Reading a nanobody interface one swap at a time

The target is a MoaD/ThiS family protein from Paenibacillus: MITVILPQFLTSLARNQQEIQVEVTDLAELENYLASSFPALKEKLWESNGTTKRNVLFVLNDNLIKFEDYKVIQFKQDDELNIILQFAGG

The starting binder is a nanobody: QVQLVESGGGLVRTGGSLRLSCAASGSITRRHLFKWYRQAPGLQREWIATIGRGSHVYYASSVEGRFTGSRENEETVYLYLNNLEPEDTAVYYCEVFNLRTQESYWGQGTQVTVSS

Here is the predicted structure of the unmutated complex.
């Protein structure tokens, strides 16, 4: 069970929740969970081919995760995962 | 409350290098990320780097390979600008982002001008 913390402007795609509790062990399982439970949110975060969008960053327990490590990270019980979107400034 | 000061900008010739710094004061914790942006005249502000805890840095594709970010400590980050081109001319801004509250604080910017 991990806590996923969403950007505030995406909470409407997750039933107005900024934090969701999910039973997943890696990013691939998280993608599958979101595809089932919050498909619009999943489409903001992943490409159709299963890679993450370039502007999506993951922060695990306050540590920014390298793109190279996305396939190998393993979640532990009570981990906190922040999802951050980077945009061209406006 | 957090205050940010960018410094290190200036005039440099094409191919030159600069080091920008961003110093934060106030309550900075491990839950704060530093981000670098730039804004050229007449254009929208562009995200260029995100610096978290430790040495890991994310870059925009437009600057990857030429710019290097680093974090000296909890309150200070650098951005090394290498192989500068006239298109890199902009005001460079630092943002501190709180992961818990999602609040942002911005500096006033530092001007970088690259001459041919």
């Amino acid at each position: 069970m991990i806590t996923v913390i969403l950007p505030q402007f995406l909470t409407s795609l997750a039933r107005n929740q900024q934090e969701i509790q999910v039973e997943v062990t890696d990013l691939a399982e998280l993608e599958n969970y979101l595809a089932s439970s919050f498909p619009a949110l999943k489409e903001k975060l992943w490409e159709s081919n299963g890679t993450t969008k370039r502007n999506v960053l993951f922060v695990l327990n306050d540590n920014l995760i390298k793109f190279e490590d996305y396939k190998v990270i393993q979640f532990k019980q009570d981990d906190e995962l922040n999802i951050i979107l980077q945009f061209a400034g406006g | 409350q957090v205050q940010l000061v960018e410094s290190g900008g200036g005039l440099v010739r094409t191919g030159g290098s600069l080091r920008l710094s961003c110093a934060a004061s106030g309550s900075i914790t491990r839950r704060h990320l530093f981000k670098w942006y730039r804004q050229a005249p007449g254009l929208q502000r562009e995200w260029i780097a995100t610096i978290g805890r430790g040495s890991h840095v994310y870059y925009a594709s437009s600057v990857e390979g030429r710019f290097t970010g680093s974090r000296e400590n909890e309150e200070t980050v650098y951005l090394y600008l290498n192989n500068l081109e006239p298109e890199d001319t902009a005001v460079y801004y630092c943002e501190v982002f709180n992961l818990r509250t999602q609040e942002s604080y911005w500096g006033q910017g530092t001007q970088v001008t690259v001459s041919s």

Both chains are numbered sequentially, without an antibody numbering scheme. The target site includes strand residues L57, V59, N82 and I84, a loop from N61 to K66, the adjoining F67, and residues near either end, such as Q8 and Q86. Every structure and outcome here is computed, and none is measured. Each variant is compared with the reference, the best design so far.

What happens when the binder's CDR2 changes from H to D at position 56? The swap is predicted to be neutral. Histidine rests against target L64 and K66, whereas aspartate only grazes them, and binder Q102 loses a hydrogen bond to the backbone of target L6. A negative charge near the lysine brings no evident gain.

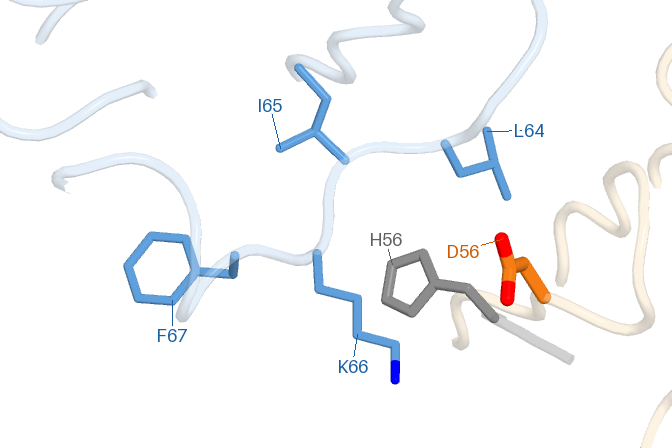
H to D at position 56 near target L64 and K66, with the old side chain gray, the new one orange and target residues blue. In every panel, a dashed line is a polar contact in that particular model; the text follows the consensus of the predictions, so the two can differ.

Does R to Q at position 30, in CDR1, make a difference? The modelled interface holds steady. Arginine forms a salt bridge with target D62, which uncharged glutamine hardly reaches, so that bridge appears dispensable.

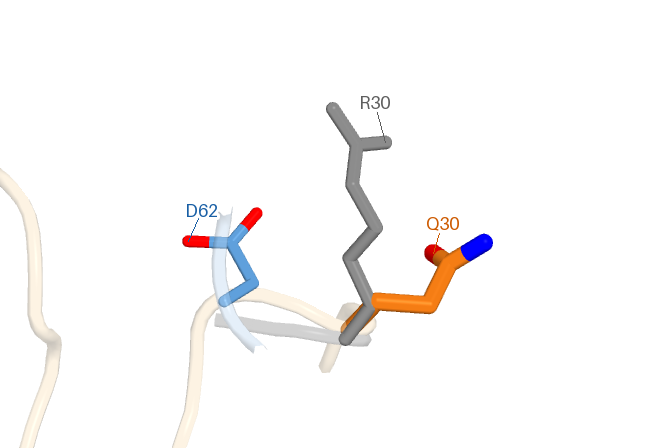
R to Q at position 30, with target D62.

How about Y to F at position 58, in CDR2? Predicted binding is about the same. Tyrosine lies against target L57, L64 and F67 and hydrogen-bonds to Y70 and the backbone of I65. Phenylalanine gives up those bonds but keeps the packing, extending it to I65 and K66, which suggests that the hydroxyl adds little.

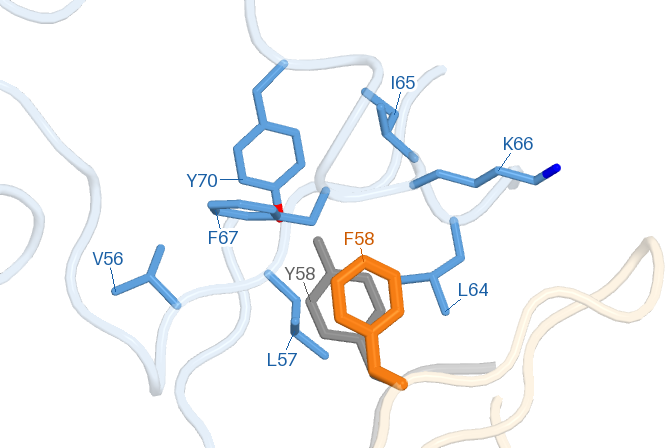
Y to F at position 58, among target L57, L64, I65, F67 and Y70.

What does R to K at position 30 do? This swap is predicted to be neutral too. Lysine keeps the positive charge but, like glutamine, makes scant contact with target D62.

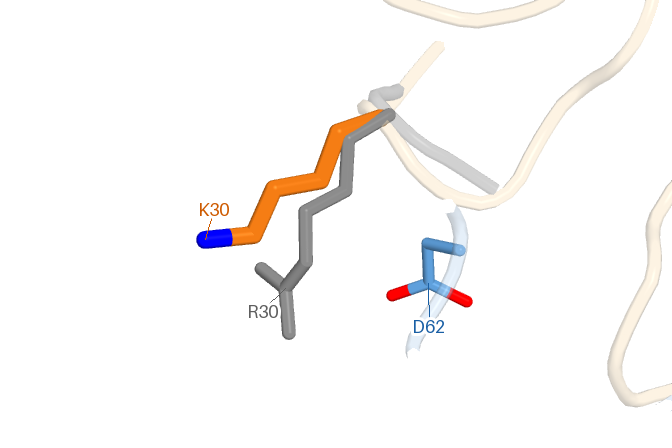
R to K at position 30, with target D62.

How does a larger ring fare, with Y to W at position 58? The variant is expected to bind about as well as the reference. Tryptophan touches target L57, K66, F67 and Y70, but loses the L64 contact and tyrosine's hydrogen bonds. The extra bulk is accommodated without benefit.

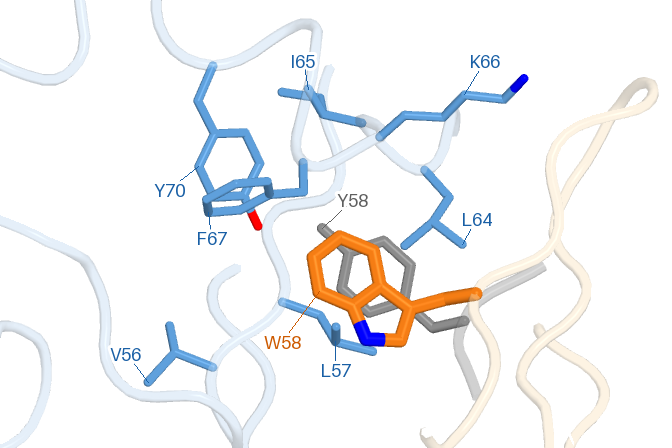
Y to W at position 58, among target L57, L64, K66, F67 and Y70.

What follows from G to E at position 52, in CDR2? The modelled interface deteriorates sharply, and the binder can no longer be placed reliably. Glycine sits just within reach of target L64. A long, charged side chain may crowd that hydrophobic spot or distort the loop, though without a trustworthy structure this remains conjecture.

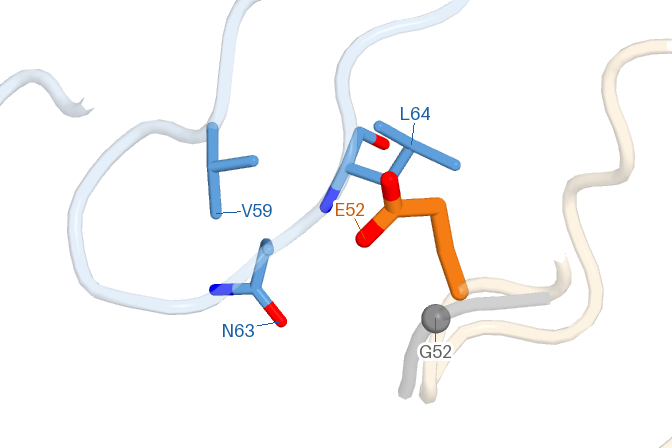
G to E at position 52, laid onto the earlier design's pose, with target V59, N63 and L64.

And H to V at position 56? The variant is a better predicted binder and becomes the reference. Valine meets the same target residues as histidine, L64 and K66, so the contacts alone do not explain the gain. A compact nonpolar group plausibly suits the leucine and the lysine's hydrocarbon stem better than histidine or aspartate does.

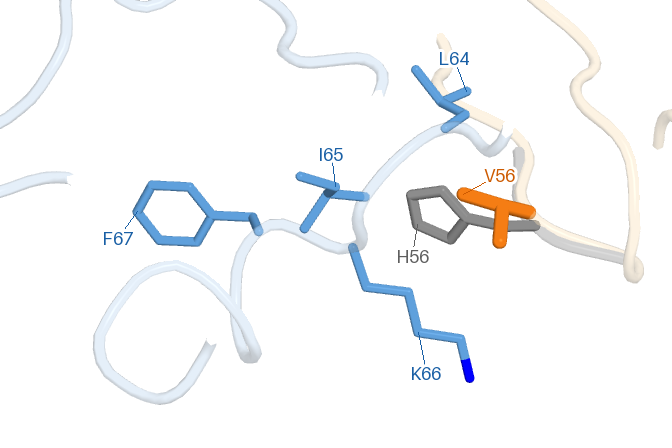
H to V at position 56, near target L64 and K66.

What comes of Y to V at position 58? The modelled interface improves greatly, and the swap is carried forward. Valine gives up tyrosine's hydrogen bonds, here to the backbone of target I65 and F67, but retains contact with L57, L64 and F67. Binder T50 now also reaches target L64. Since the three aromatic residues performed alike, removing the ring may be what lets CDR2 settle against this hydrophobic patch.

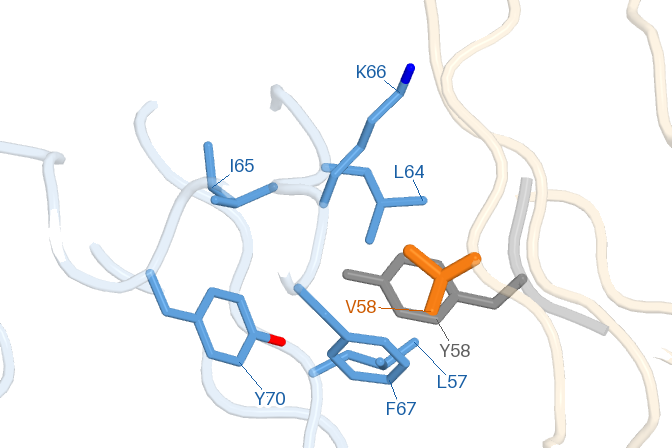
Y to V at position 58, among target L57, L64, I65 and F67.

Does T to I at position 50, also in CDR2, shift the balance? The prediction stays about level. Isoleucine still touches target L57 and Q86, but lacks threonine's L64 contact and hydrogen bond to Q86. In the binder's framework, Y37 gains a hydrogen bond to Q86 while W47 loses one, and E64 loses its salt bridge to target R54. The rearrangement yields no net advantage.

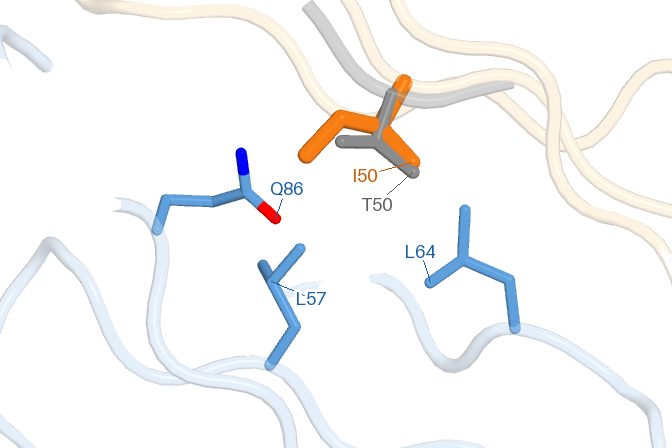
T to I at position 50, with target L57, L64 and Q86.

What is the effect of F to L at position 97, in CDR3? It is predicted to be deleterious. Both side chains lie against target I84, but binder Q102 loses its contact with target P7 and its hydrogen bonds to the backbone of L6 and Q8. The ring may therefore help hold CDR3 in position.

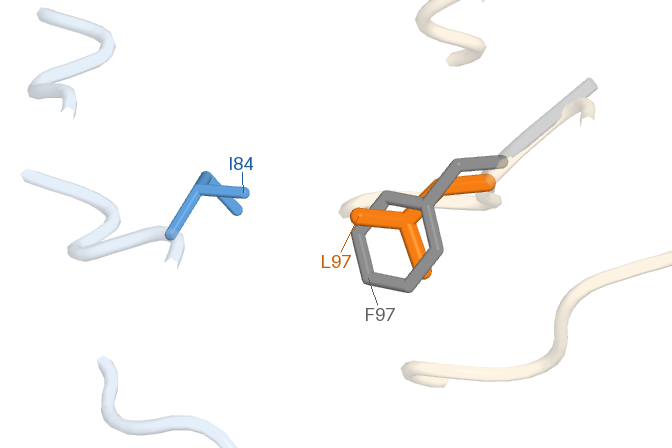
F to L at position 97, with target I84.

What about R to K at position 31, in CDR1? The variant is expected to be a stronger binder and takes over as the reference. Arginine forms salt bridges with target D62 and E80, while lysine keeps its packing and bridge with D62 alone. Binder R30 gains a hydrogen bond to the backbone of target N61, and binder L99 loses its backbone bond to target N82. The smaller charged group may seat CDR1 better, although these exchanges do not clearly account for the gain.

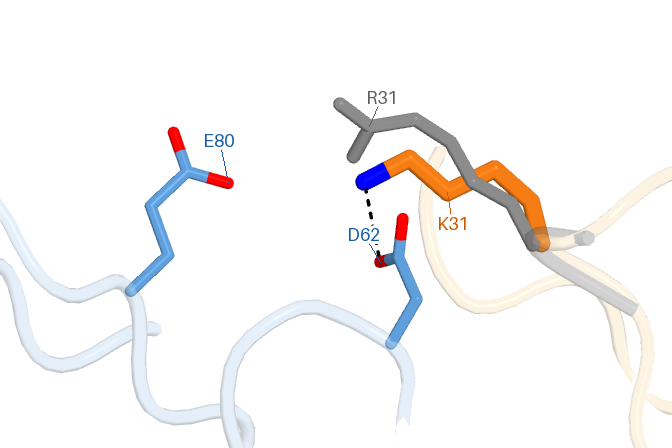
R to K at position 31, with target D62 and E80.

How does L to F at position 33, in CDR1, turn out? The variant is a poorer predicted binder. Leucine only brushes target V59 and I84, whereas phenylalanine presses against V59 and L64. Binder R53, however, loses its hydrogen bond to target N63, suggesting that the ring adds contact at the cost of disturbing nearby CDR2.

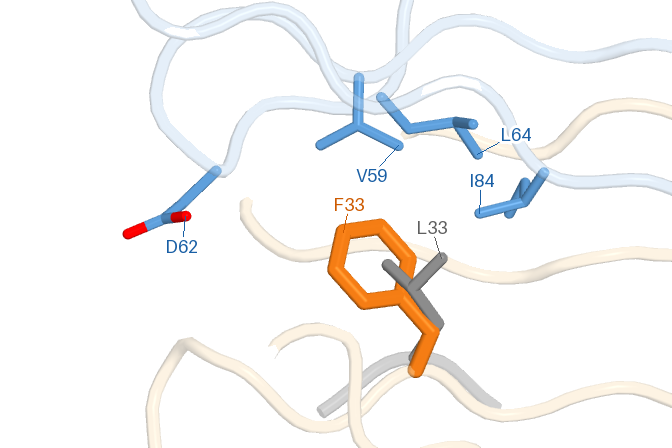
L to F at position 33, among target V59, D62, L64 and I84.

What does V to A at position 58 bring? The swap is predicted to be neutral, and valine stays. Alanine loses target L64 but still touches L57 and F67. This supports the inference that small size matters more here than valine's particular shape.

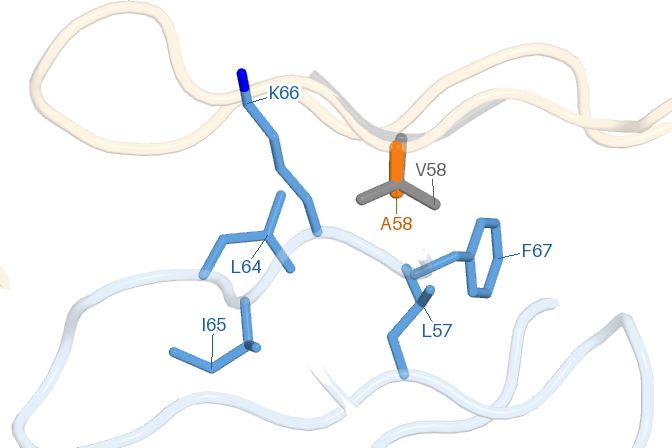
V to A at position 58, among target L57, L64 and F67.

Does the neighboring swap, V to F at position 57, matter? The modelled interface is essentially unchanged. Either side chain only skims target K66, so the added ring probably has little to engage.

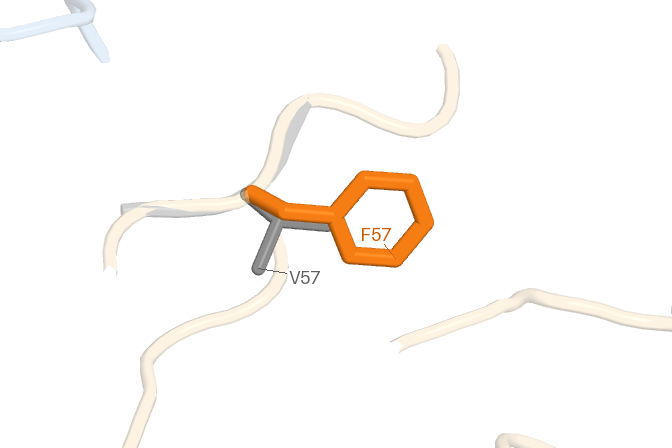
V to F at position 57, with no target residue close enough to be drawn.

What happens with L to Q at position 99, in CDR3? The variant is expected to be a weaker binder. Leucine rests on target V59 and N82, while glutamine keeps only V59, and binder R30 loses its hydrogen bond to the backbone of target N61. A polar amide is probably a poorer partner for this partly hydrophobic strand surface.

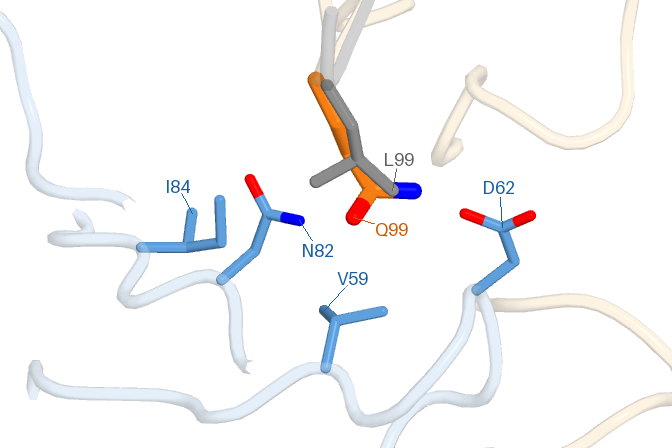
L to Q at position 99, among target V59, N82 and I84.

And Q to N at position 102, also in CDR3? The modelled interface deteriorates. Glutamine lies against target P7 and Q8 and hydrogen-bonds to the backbone of L6 and Q8. Asparagine loses all of this and merely grazes target Q18. It offers the same amide but is one carbon shorter, so reach appears to matter.

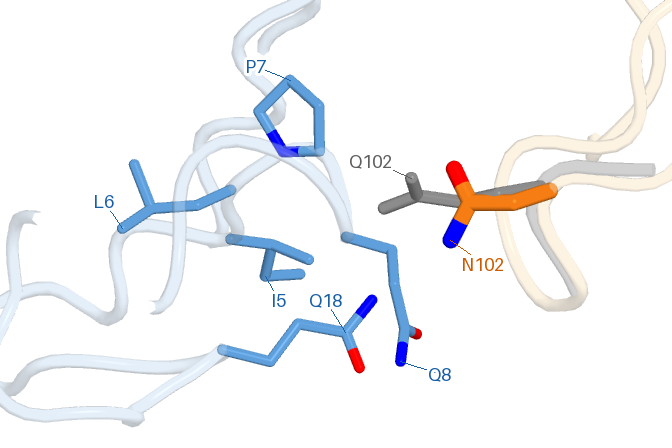
Q to N at position 102, with target L6, P7, Q8 and Q18.

The best design overall combines H to V at position 56, Y to V at position 58 and R to K at position 31. It is a far better predicted binder than the start, with a confidently modelled interface.

Its sequence is: QVQLVESGGGLVRTGGSLRLSCAASGSITRKHLFKWYRQAPGLQREWIATIGRGSVVVYASSVEGRFTGSRENEETVYLYLNNLEPEDTAVYYCEVFNLRTQESYWGQGTQVTVSS

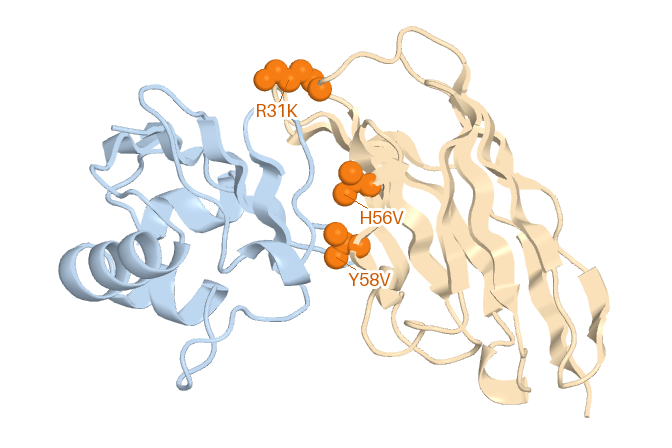
The final complex, with the target pale blue, the binder pale orange and the side chains that differ from the start as orange spheres.

For this target, the predictions favor small nonpolar binder residues against the patch around L57, L64, K66 and F67: valine at position 56, and valine or alanine at 58. Beside target D62 they prefer lysine to arginine at 31, while 30 tolerates lysine or glutamine. In CDR3 they favor phenylalanine at 97 against target I84, leucine at 99 against target V59 and N82, and glutamine at 102 to reach the target backbone at L6 and Q8. Binder K35, W47 and T50 hydrogen-bond to target Q86 in the final model, although isoleucine is tolerated at 50.

The predictions argue against an aromatic ring at binder position 33 or 58, leucine at 97, glutamine at 99, a shorter amide at 102 and, most strongly, glutamate in place of G52. Throughout, how well a side chain fits appears to count for more than how many contacts it makes.